Changing a nanobody against EutR, swap by swap

One arginine stands out on this target: it sits on a helix, carries a full positive charge, and is already held by an aspartate of the starting binder. More arginines lie around it, beside a greasy patch and a short loop. The target is EutR, a DNA-binding transcriptional activator of the HTH type from Gammaproteobacteria, and the binder is a nanobody. Every structure and every verdict here is computed from predicted models, not measured, so whether any design really binds is unknown.

Target sequence: MLAMGTMLEEAQPMVSAESVSHQSYRRLLAQAREYVLENSAEPLTVLDLCQQLYVSRRTLQNAFHAILGIGPNAWLKRIRLNAVRRELISPWSERETVKEAAMQWGFWHLGQFATDYQQLFAEKPSMTLHHRLRQWV
Starting nanobody: QVQLVESGGGLVQPGGSLRLSCAASGFTFTEYAMNWYRQVPGQGLEWVTSISYDGSASYADSVKGRFTVSRDNPKSTVSLQMNSLKPEDTGVYYCMAIGVLDVGKEHWGQGTQVTVSS

Computed backbone of the complex, before any changes:
């Protein structure tokens, strides 16, 4: 599907102060994503991002809130929750329990993990695992 | 396949109103922050407004108080109510989606023309 409009992802520079700030924040978030993907086997912290991207915690928080409406800590938690879900769905995962998958991704308080997981995915993690066991696809 | 389709553009007189809509498909809408950008003829893209997945919105100073963004998660649509339109609001308005989990991949619509002219 190539129905992107005549303006490509490499949009022309904007001259307004607001446009410059938004473009810089978008670049910072893209760099954060690239770093997370390059380090996808380990749960990362906000400090890791600040150190890698050479920015203060305040700058990182401003960028994430301006672009996504959530902070970098909440963003990293969502990445970890999605990583757990990928483990629970995958027929190739060596993790056979919700506890094992959650702990791999840094969730030590399993009650809170289950609450956060259900809030994000509208499904209990145990149910996600049951869907793997019934996988037809 | 990801699709964003804008609609609602047109020709209006200064002081008039328009309501733009962006229909999204091919992704889990609630995982995306939605944005409106505009391209003024002969200039680059200008950010207009953003709305996060929880409905929190922000606006460029040039449109604050005149424009209101909203999202309808069950219908996978984002809307932009534009009031008190001025000739400088003329441009092509683009809907853009950024996934919370994939912030480096921006999805853009084809745009809808808004012309404010007496």
């Amino acid at each position: 599907m190539l129905a992107m409009g005549t303006m490509l992802e490499e949009a022309q520079p904007m001259v307004s102060a607001e446009s410059v700030s938004h473009q810089s924040y978008r670049r910072l978030l893209a760099q954060a994503r690239e770093y997370v993907l390059e380090n996808s086997a380990e749960p990362l912290t906000v400090l890791d991002l600040c150190q890698q991207l050479y920015v203060s915690r305040r700058t990182l928080q401003n960028a994430f809130h301006a672009i996504l409406g959530i902070g970098p800590n909440a963003w990293l938690k969502r990445i970890r929750l999605n990583a757990v879900r990928r483990e629970l769905i995958s027929p190739w995962s060596e993790r056979e329990t919700v506890k094992e998958a959650a702990m791999q991704w840094g969730f030590w308080h399993l009650g809170q993990f289950a609450t956060d997981y259900q809030q994000l995915f509208a499904e209990k993690p145990s149910m996600t695992l049951h869907h793997r066991l019934r996988q037809w696809v | 396949q990801v699709q964003l389709v804008e609609s609602g553009g047109g020709l209006v007189q200064p002081g008039g109103s328009l309501r733009l809509s962006c229909a999204a498909s091919g992704f889990t809408f609630t995982e995306y922050a939605m944005n409106w950008y505009r391209q003024v003829p002969g200039q680059g893209l200008e950010w207009v407004t953003s709305i996060s997945y929880d409905g929190s919105a922000s606006y460029a100073d040039s449109v604050k108080g005149r424009f209101t963004v909203s999202r309808d998660n069950p219908k996978s649509t984002v809307s932009l109510q534009m009031n008190s339109l001025k000739p400088e609001d003329t441009g092509v308005y683009y809907c853009m989606a950024i996934g919370v989990l994939d912030v480096g991949k921006e999805h853009w619509g084809q745009g809808t023309q808004v012309t404010v002219s007496s």

Numbers run sequentially along each chain, not by an antibody scheme. The arginine above is target Arg33, and its partner is binder Asp102, in the third binding loop. Nearby, binder Glu106 forms a salt bridge with target Arg26, binder Leu101 and Val103 rest against the helices, and binder Tyr53, in the second loop, covers target Ile70 and Arg78. Each variant below is compared with the running best, which at first is the starting nanobody.

If aspartate 102 to glutamine and glutamate 106 to asparagine were made together, would the binder lose grip on the target? Yes, its grip is predicted to loosen, so the running best stands. Asp102 and Glu106 had held target Arg33 and Arg26 through salt bridges. Both replacements are neutral and cannot form one, which probably hurts, though the model places neither new side chain reliably and the pair cannot be separated.

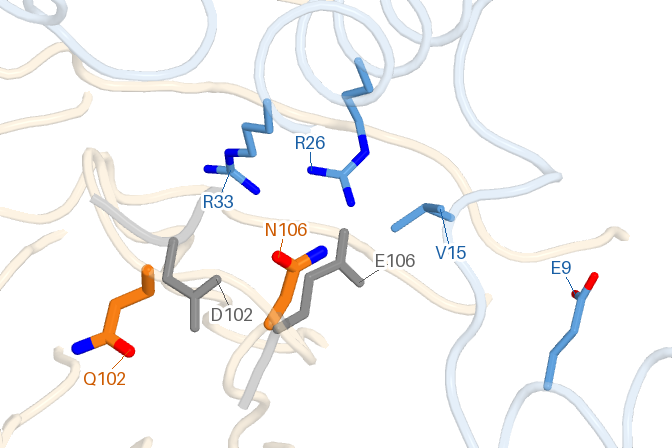
Aspartate 102 to glutamine and glutamate 106 to asparagine, with the old side chains in gray, the new ones in orange, and target Glu9, Val15, Arg26 and Arg33 in blue. Each close-up shows one of several predicted models, with close polar atoms joined by dashes; the description keeps to bonds found in a majority of the models.

Do leucine 101 to phenylalanine and glutamate 106 to serine raise, lower or preserve binding? The prediction is that they lower it, and neither is kept. Leu101 had lain against target Arg78, Ile79 and Asn82, while Glu106 paired with target Arg26. Serine has no charge to offer that arginine, a likely part of the cost. What phenylalanine does is unclear, because its position is not modelled with confidence.

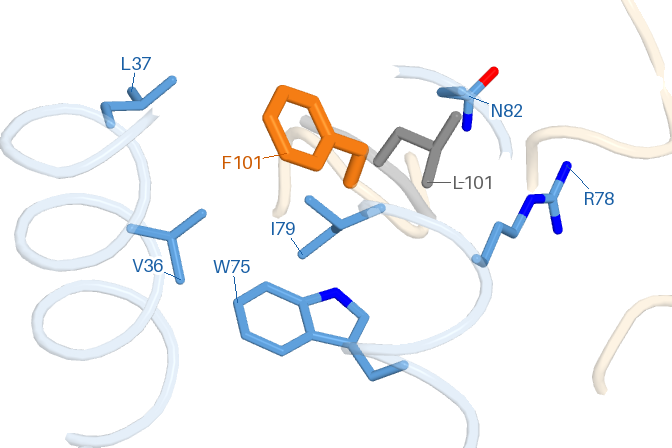
Leucine 101 to phenylalanine, near target Val36, Leu37, Trp75, Arg78, Ile79 and Asn82.

Do serine 50 to isoleucine and aspartate 102 to serine compromise recognition? Yes, recognition is predicted to suffer, and the running best is unchanged. Ser50, in the second loop, made only light contact with target His22 and Ala66, whereas Asp102 held target Arg33. Losing that charge is the likelier reason, but the new contacts are too uncertain to settle it.

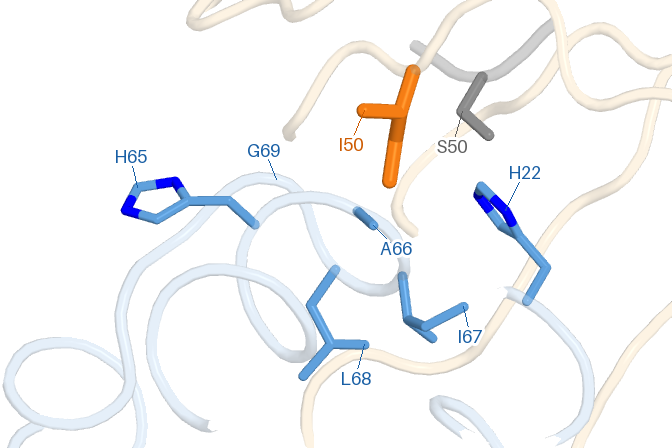
Serine 50 to isoleucine, near target His22, His65, Ala66, Ile67, Leu68 and Gly69.

Is the variant with serine 58 to tyrosine and glutamate 106 to tyrosine predicted to bind more strongly? Yes, far more strongly, and it becomes the running best. Ser58, at the end of the second loop, had only grazed target Ala66. Tyr58 hydrogen-bonds to target His65 and lies against it and target Gly69. Tyr106 gives up the salt bridge and touches target Arg26 only lightly. The new contacts at 58 probably help, though the two swaps came together.

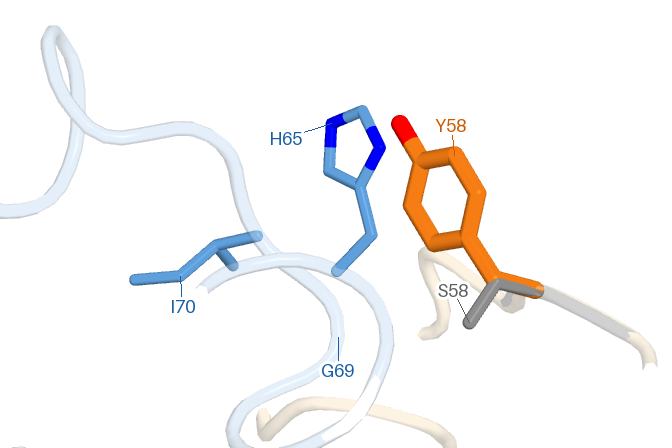
Serine 58 to tyrosine, with the old binder laid onto the new pose, near target His65, Gly69 and Ile70.

If glutamate 31 to aspartate and leucine 101 to tyrosine were made, would the grip weaken? Yes, and by a large margin in the prediction, so both are dropped. Glu31, in the first loop, had no steady contact with the target. Leu101 rested on target Ile79 and Asn82, and its backbone hydrogen-bonded to target Arg33. The new side chains are not placed reliably, so the contacts do not explain the fall.

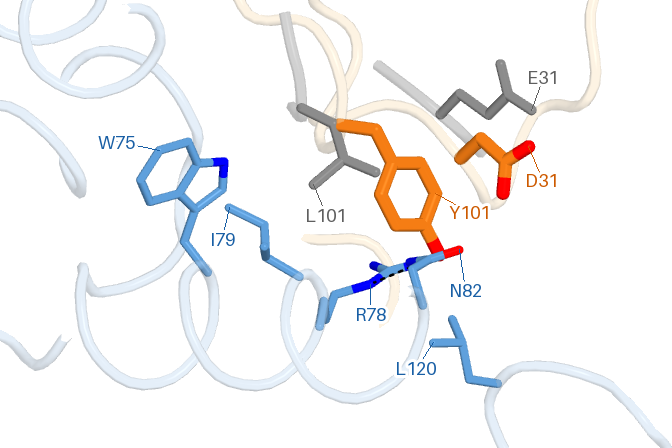
Glutamate 31 to aspartate and leucine 101 to tyrosine, near target Trp75, Arg78, Ile79, Asn82 and Leu120.

Do glycine 104 to leucine and tyrosine 106 to serine raise, lower or preserve binding? They are predicted to preserve it, and the running best is retained. Leu104 brushes target Ala30 and Arg33, where glycine had no steady contact. Ser106 meets target Arg26 as lightly as Tyr106 did. With so little riding on either side chain, a flat result is unsurprising.

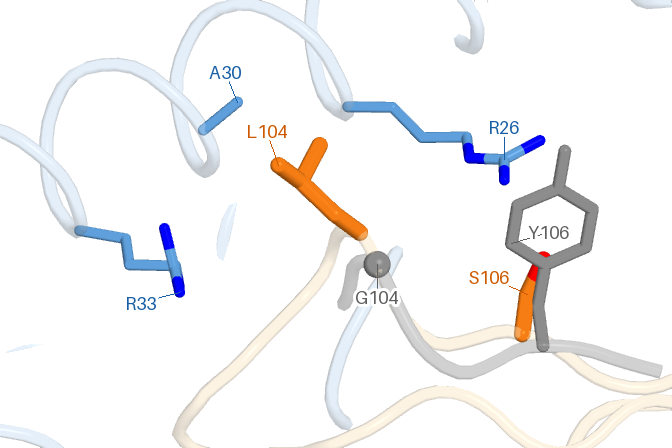
Glycine 104 to leucine and tyrosine 106 to serine, near target Arg26, Ala30 and Arg33.

Do tyrosine 53 to valine and glycine 99 to phenylalanine compromise recognition? Yes, severely, according to the model, and neither is adopted. Tyr53 had covered target Ile70 and Arg78, and Gly99, in the third loop, sat lightly by target Leu68. Valine is smaller and has no ring, so it can cover less, while phenylalanine adds bulk where there was none. Which matters more cannot be told.

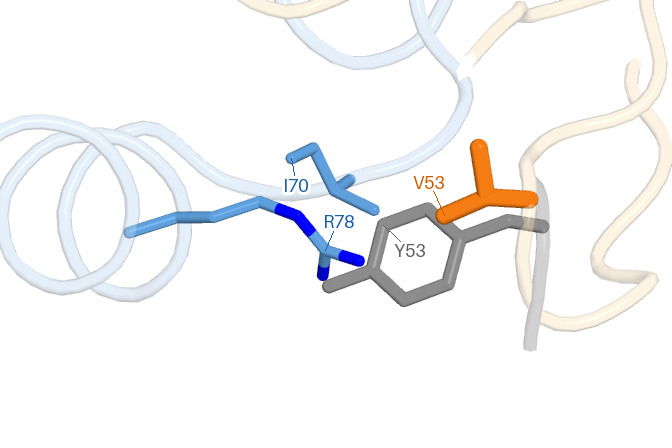
Tyrosine 53 to valine, near target Ile70 and Arg78.

Is the variant with isoleucine 51 to leucine and serine 52 to proline predicted to bind more strongly? No, it appears far weaker, and the running best holds. Ile51 only skimmed target Leu68. Ser52 rested on target Gly69 and Ile70, and its side chain hydrogen-bonded to the backbone of target Leu68. Proline's side chain cannot make that bond, a plausible part of the loss.

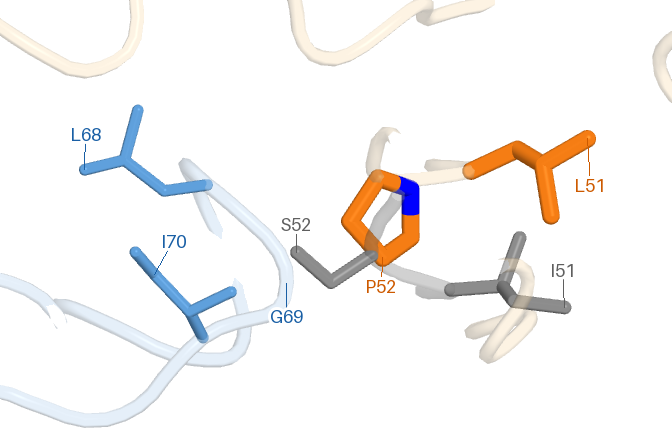
Isoleucine 51 to leucine and serine 52 to proline, near target Leu68, Gly69 and Ile70.

If tyrosine 53 and tyrosine 58 both went to phenylalanine, would the grip loosen? No, it is predicted to stay about the same, and the tyrosines remain. Phe53 still lies on target Arg78 and trades target Ile70 for Leu120. Phe58 keeps its place against target His65 and Gly69 but loses the hydrogen bond to His65. The retained rings probably matter more here than the hydroxyls.

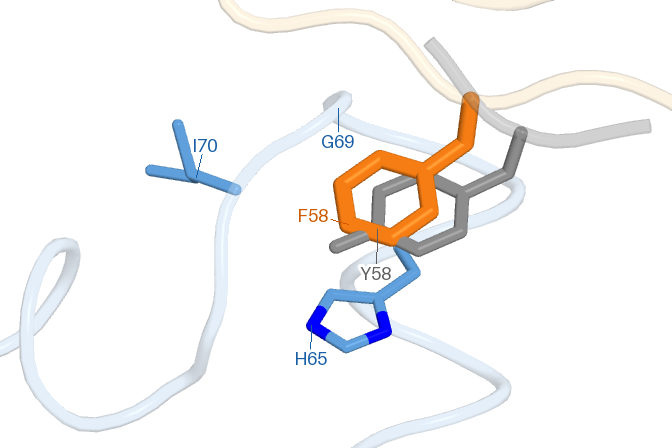
Tyrosine 58 to phenylalanine, near target His65, Gly69 and Ile70.

Do serine 50 to isoleucine and valine 103 to tryptophan raise, lower or preserve binding? They lower it greatly, by prediction, and are not carried forward. In the running best, Ser50 hydrogen-bonds to the backbone of target Ala66, which isoleucine's side chain cannot do. Val103, in the third loop, nestles against target Leu29 and Ala30, and tryptophan is much larger. Either change could be costly.

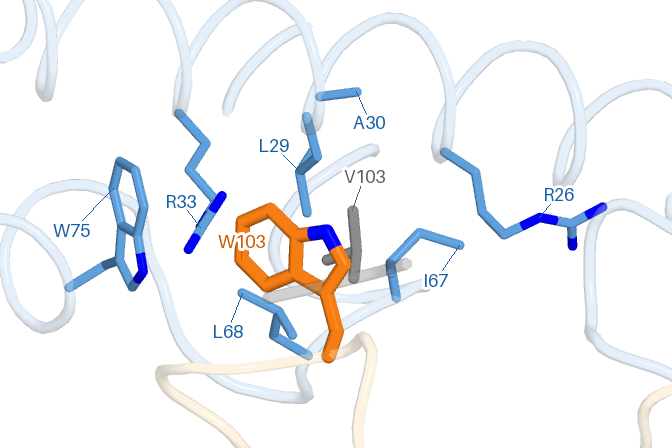
Valine 103 to tryptophan, near target Arg26, Leu29, Ala30, Arg33, Ile67, Leu68 and Trp75.

Do tyrosine 53 to glutamate and leucine 101 to tyrosine compromise recognition? No, the prediction is a large improvement, and this variant becomes the running best. Glu53 forms a salt bridge with target Arg78, and the binder's unchanged Asp54 gains one too. Tyr101 keeps the backbone bond to target Arg33 and adds Arg78 to its contacts with Ile79 and Asn82. Opposite charges probably help, but the swaps are not separated. Tyrosine 101 also appeared in a much weaker variant, so its partners seem to matter.

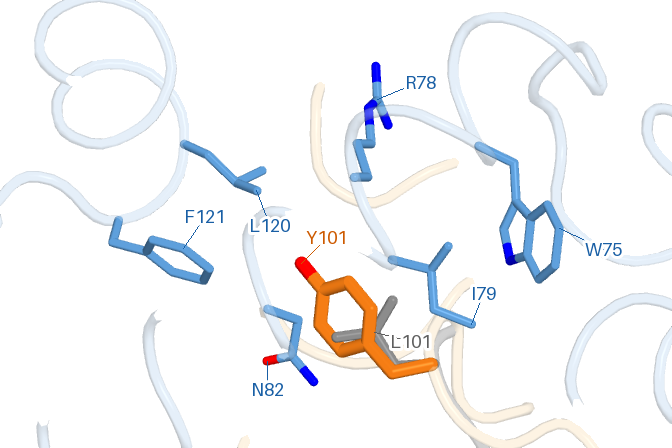
Leucine 101 to tyrosine, near target Trp75, Arg78, Ile79, Asn82, Leu120 and Phe121.

Is the variant with glutamate 31 to aspartate and glycine 99 to asparagine predicted to bind more strongly? Yes, it appears stronger, and both swaps are carried forward. Asp31 forms a salt bridge with target Arg85, where Glu31 had no steady contact. Asn99 touches target Leu68 as lightly as glycine did. The new charge pair is the likelier source of the gain, though no variant tests it alone.

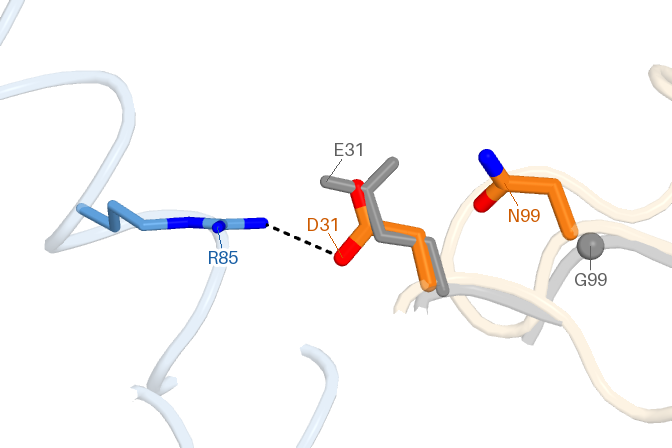
Glutamate 31 to aspartate and glycine 99 to asparagine, near target Arg85.

If serine 50 and aspartate 54 both went to asparagine, would the binder lose grip? Yes, heavily, in the prediction, and the running best stays. Asn50 still bonds to the backbone of target Ala66 and adds His65, yet binder Trp47 no longer rests on Ala66. Asn54, being neutral, loses the salt bridge to target Arg78 and only grazes it. That lost charge probably contributes.

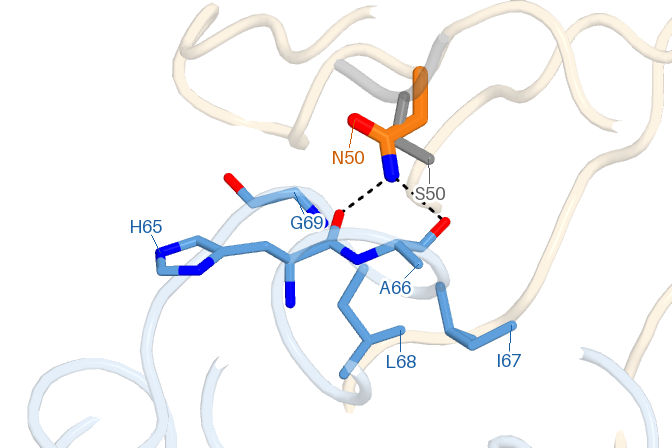
Serine 50 to asparagine, near target His65, Ala66, Ile67, Leu68 and Gly69.

Do glutamate 53 to aspartate and aspartate 102 to glutamate raise, lower or preserve binding? They are expected to lower it, so neither is kept. Asp53 still pairs with target Arg78. Glu102, one carbon longer than aspartate, pairs with target Arg86 instead of Arg33. Charge is kept at both positions, so the change of partner at 102 may be what costs.

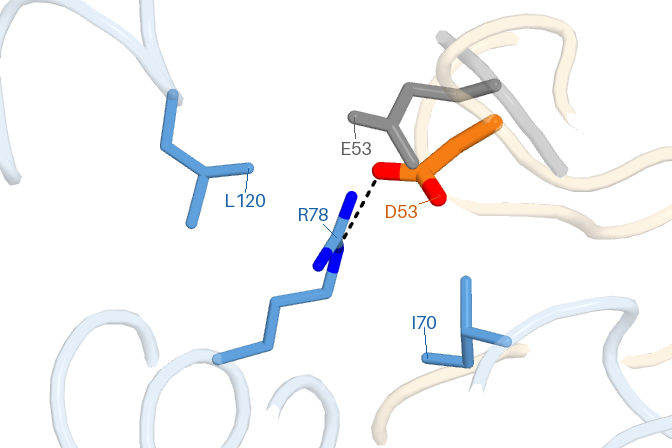
Glutamate 53 to aspartate, near target Ile70, Arg78 and Leu120.

Do isoleucine 51 to arginine and valine 103 to tyrosine compromise recognition? Yes, badly, in the modelled outcome, and the running best is untouched. Ile51 sat lightly by target Leu68, and Val103 lay against target Leu29, Ala30 and Leu68. Arginine brings charge to a greasy neighbor, and tyrosine brings bulk. Both are plausible faults, but the new contacts cannot be read.

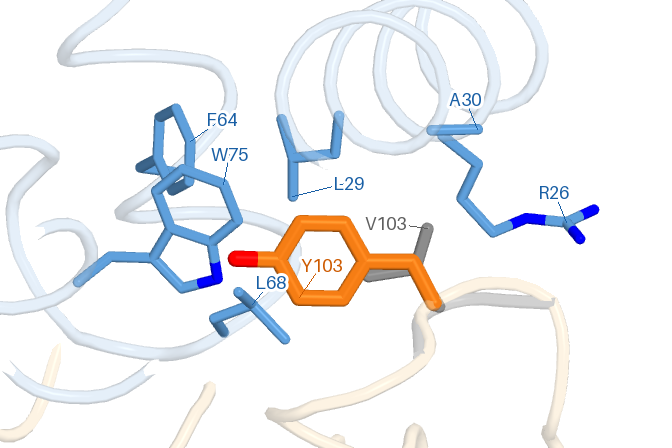
Valine 103 to tyrosine, with the variant laid onto the earlier design's pose, near target Arg26, Leu29, Ala30, Phe64, Leu68 and Trp75.

Is the variant with asparagine 35 to aspartate and tyrosine 58 to asparagine predicted to bind more strongly? No, it appears far weaker, and both swaps are set aside. Asn35, in the first loop, had hydrogen-bonded to the backbone of target Ile67, and Tyr58 had covered target His65 and Gly69. Asparagine 58 has no ring to replace that cover, a likely part of the loss, while the effect of Asp35 stays open.

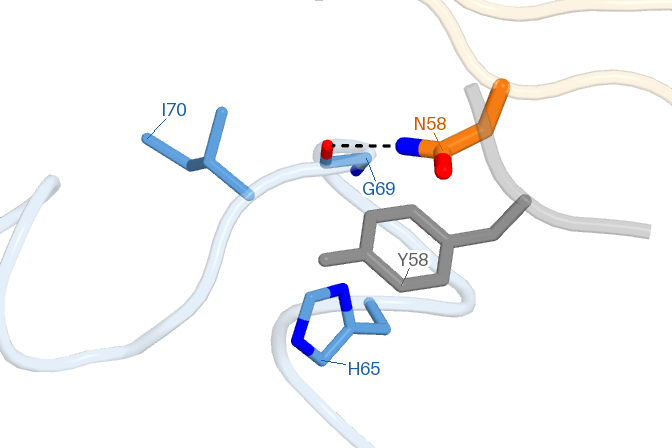
Tyrosine 58 to asparagine, near target His65, Gly69 and Ile70.

If glutamate 53 to tyrosine and tyrosine 101 to valine were made, would the grip weaken? Yes, by a wide margin in the prediction, and the running best is kept. Tyr53 covers target Ile70 and Arg78 but cannot form Glu53's salt bridge, and Asp54 loses its own. Val101 drops target Asn82 and the backbone bond to Arg33. Asp31 also turns from target Arg85 to Arg78. Less charge pairing around Arg78 is a reasonable explanation, though not an isolated one.

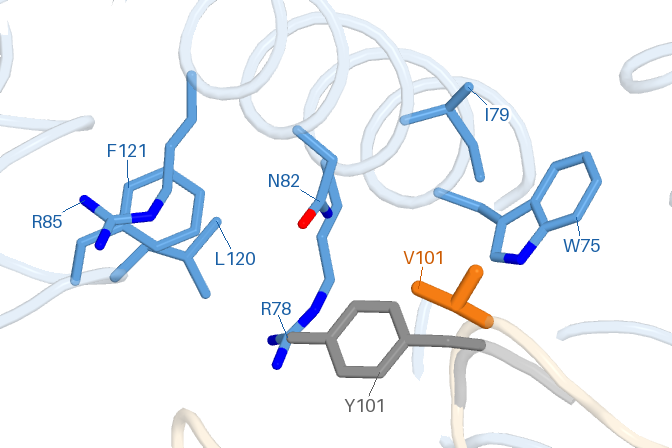
Tyrosine 101 to valine, near target Trp75, Arg78, Ile79, Asn82, Arg85, Leu120 and Phe121.

The overall best is therefore the variant that brought in Asp31 and Asn99, which also carries Glu53, Tyr58, Tyr101 and Tyr106. It is predicted to bind far more strongly than the starting nanobody.

Best design: QVQLVESGGGLVQPGGSLRLSCAASGFTFTDYAMNWYRQVPGQGLEWVTSISEDGSAYYADSVKGRFTVSRDNPKSTVSLQMNSLKPEDTGVYYCMAINVYDVGKYHWGQGTQVTVSS

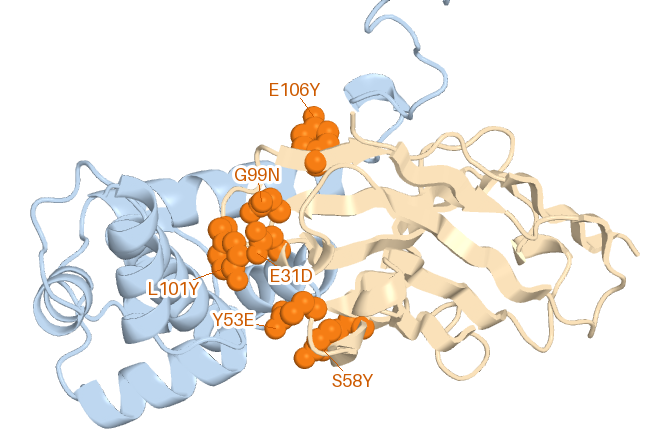
The whole final complex, with the target in pale blue, the binder in pale orange, and the side chains that differ from the start as orange spheres.

What does this target want from a binder? Above all, the predictions favor acids facing its arginines: Asp102 for target Arg33, Glu53 and Asp54 for Arg78, and Asp31 for Arg85. At 102, glutamine, serine and even glutamate all came with weaker predictions, always beside another swap. Position 58 favors an aromatic ring over target His65 and Gly69, and its hydroxyl looks dispensable. Position 101 favors tyrosine alongside Glu53, though that tyrosine failed in an earlier setting.

Small side chains suit the tighter spots. Keep Ser50, which bonds to the backbone of target Ala66, and Val103, which lies against target Leu29, Ala30 and Leu68. Keep Asn35, Ile51 and Ser52 too, since every variant that changed them fared much worse, though never alone. Position 106 looks more forgiving: its salt bridge to target Arg26 was given up in a far stronger variant. What to avoid, then, is neutralizing the acids that meet arginines, putting large rings at 103, and stripping the ring from 58.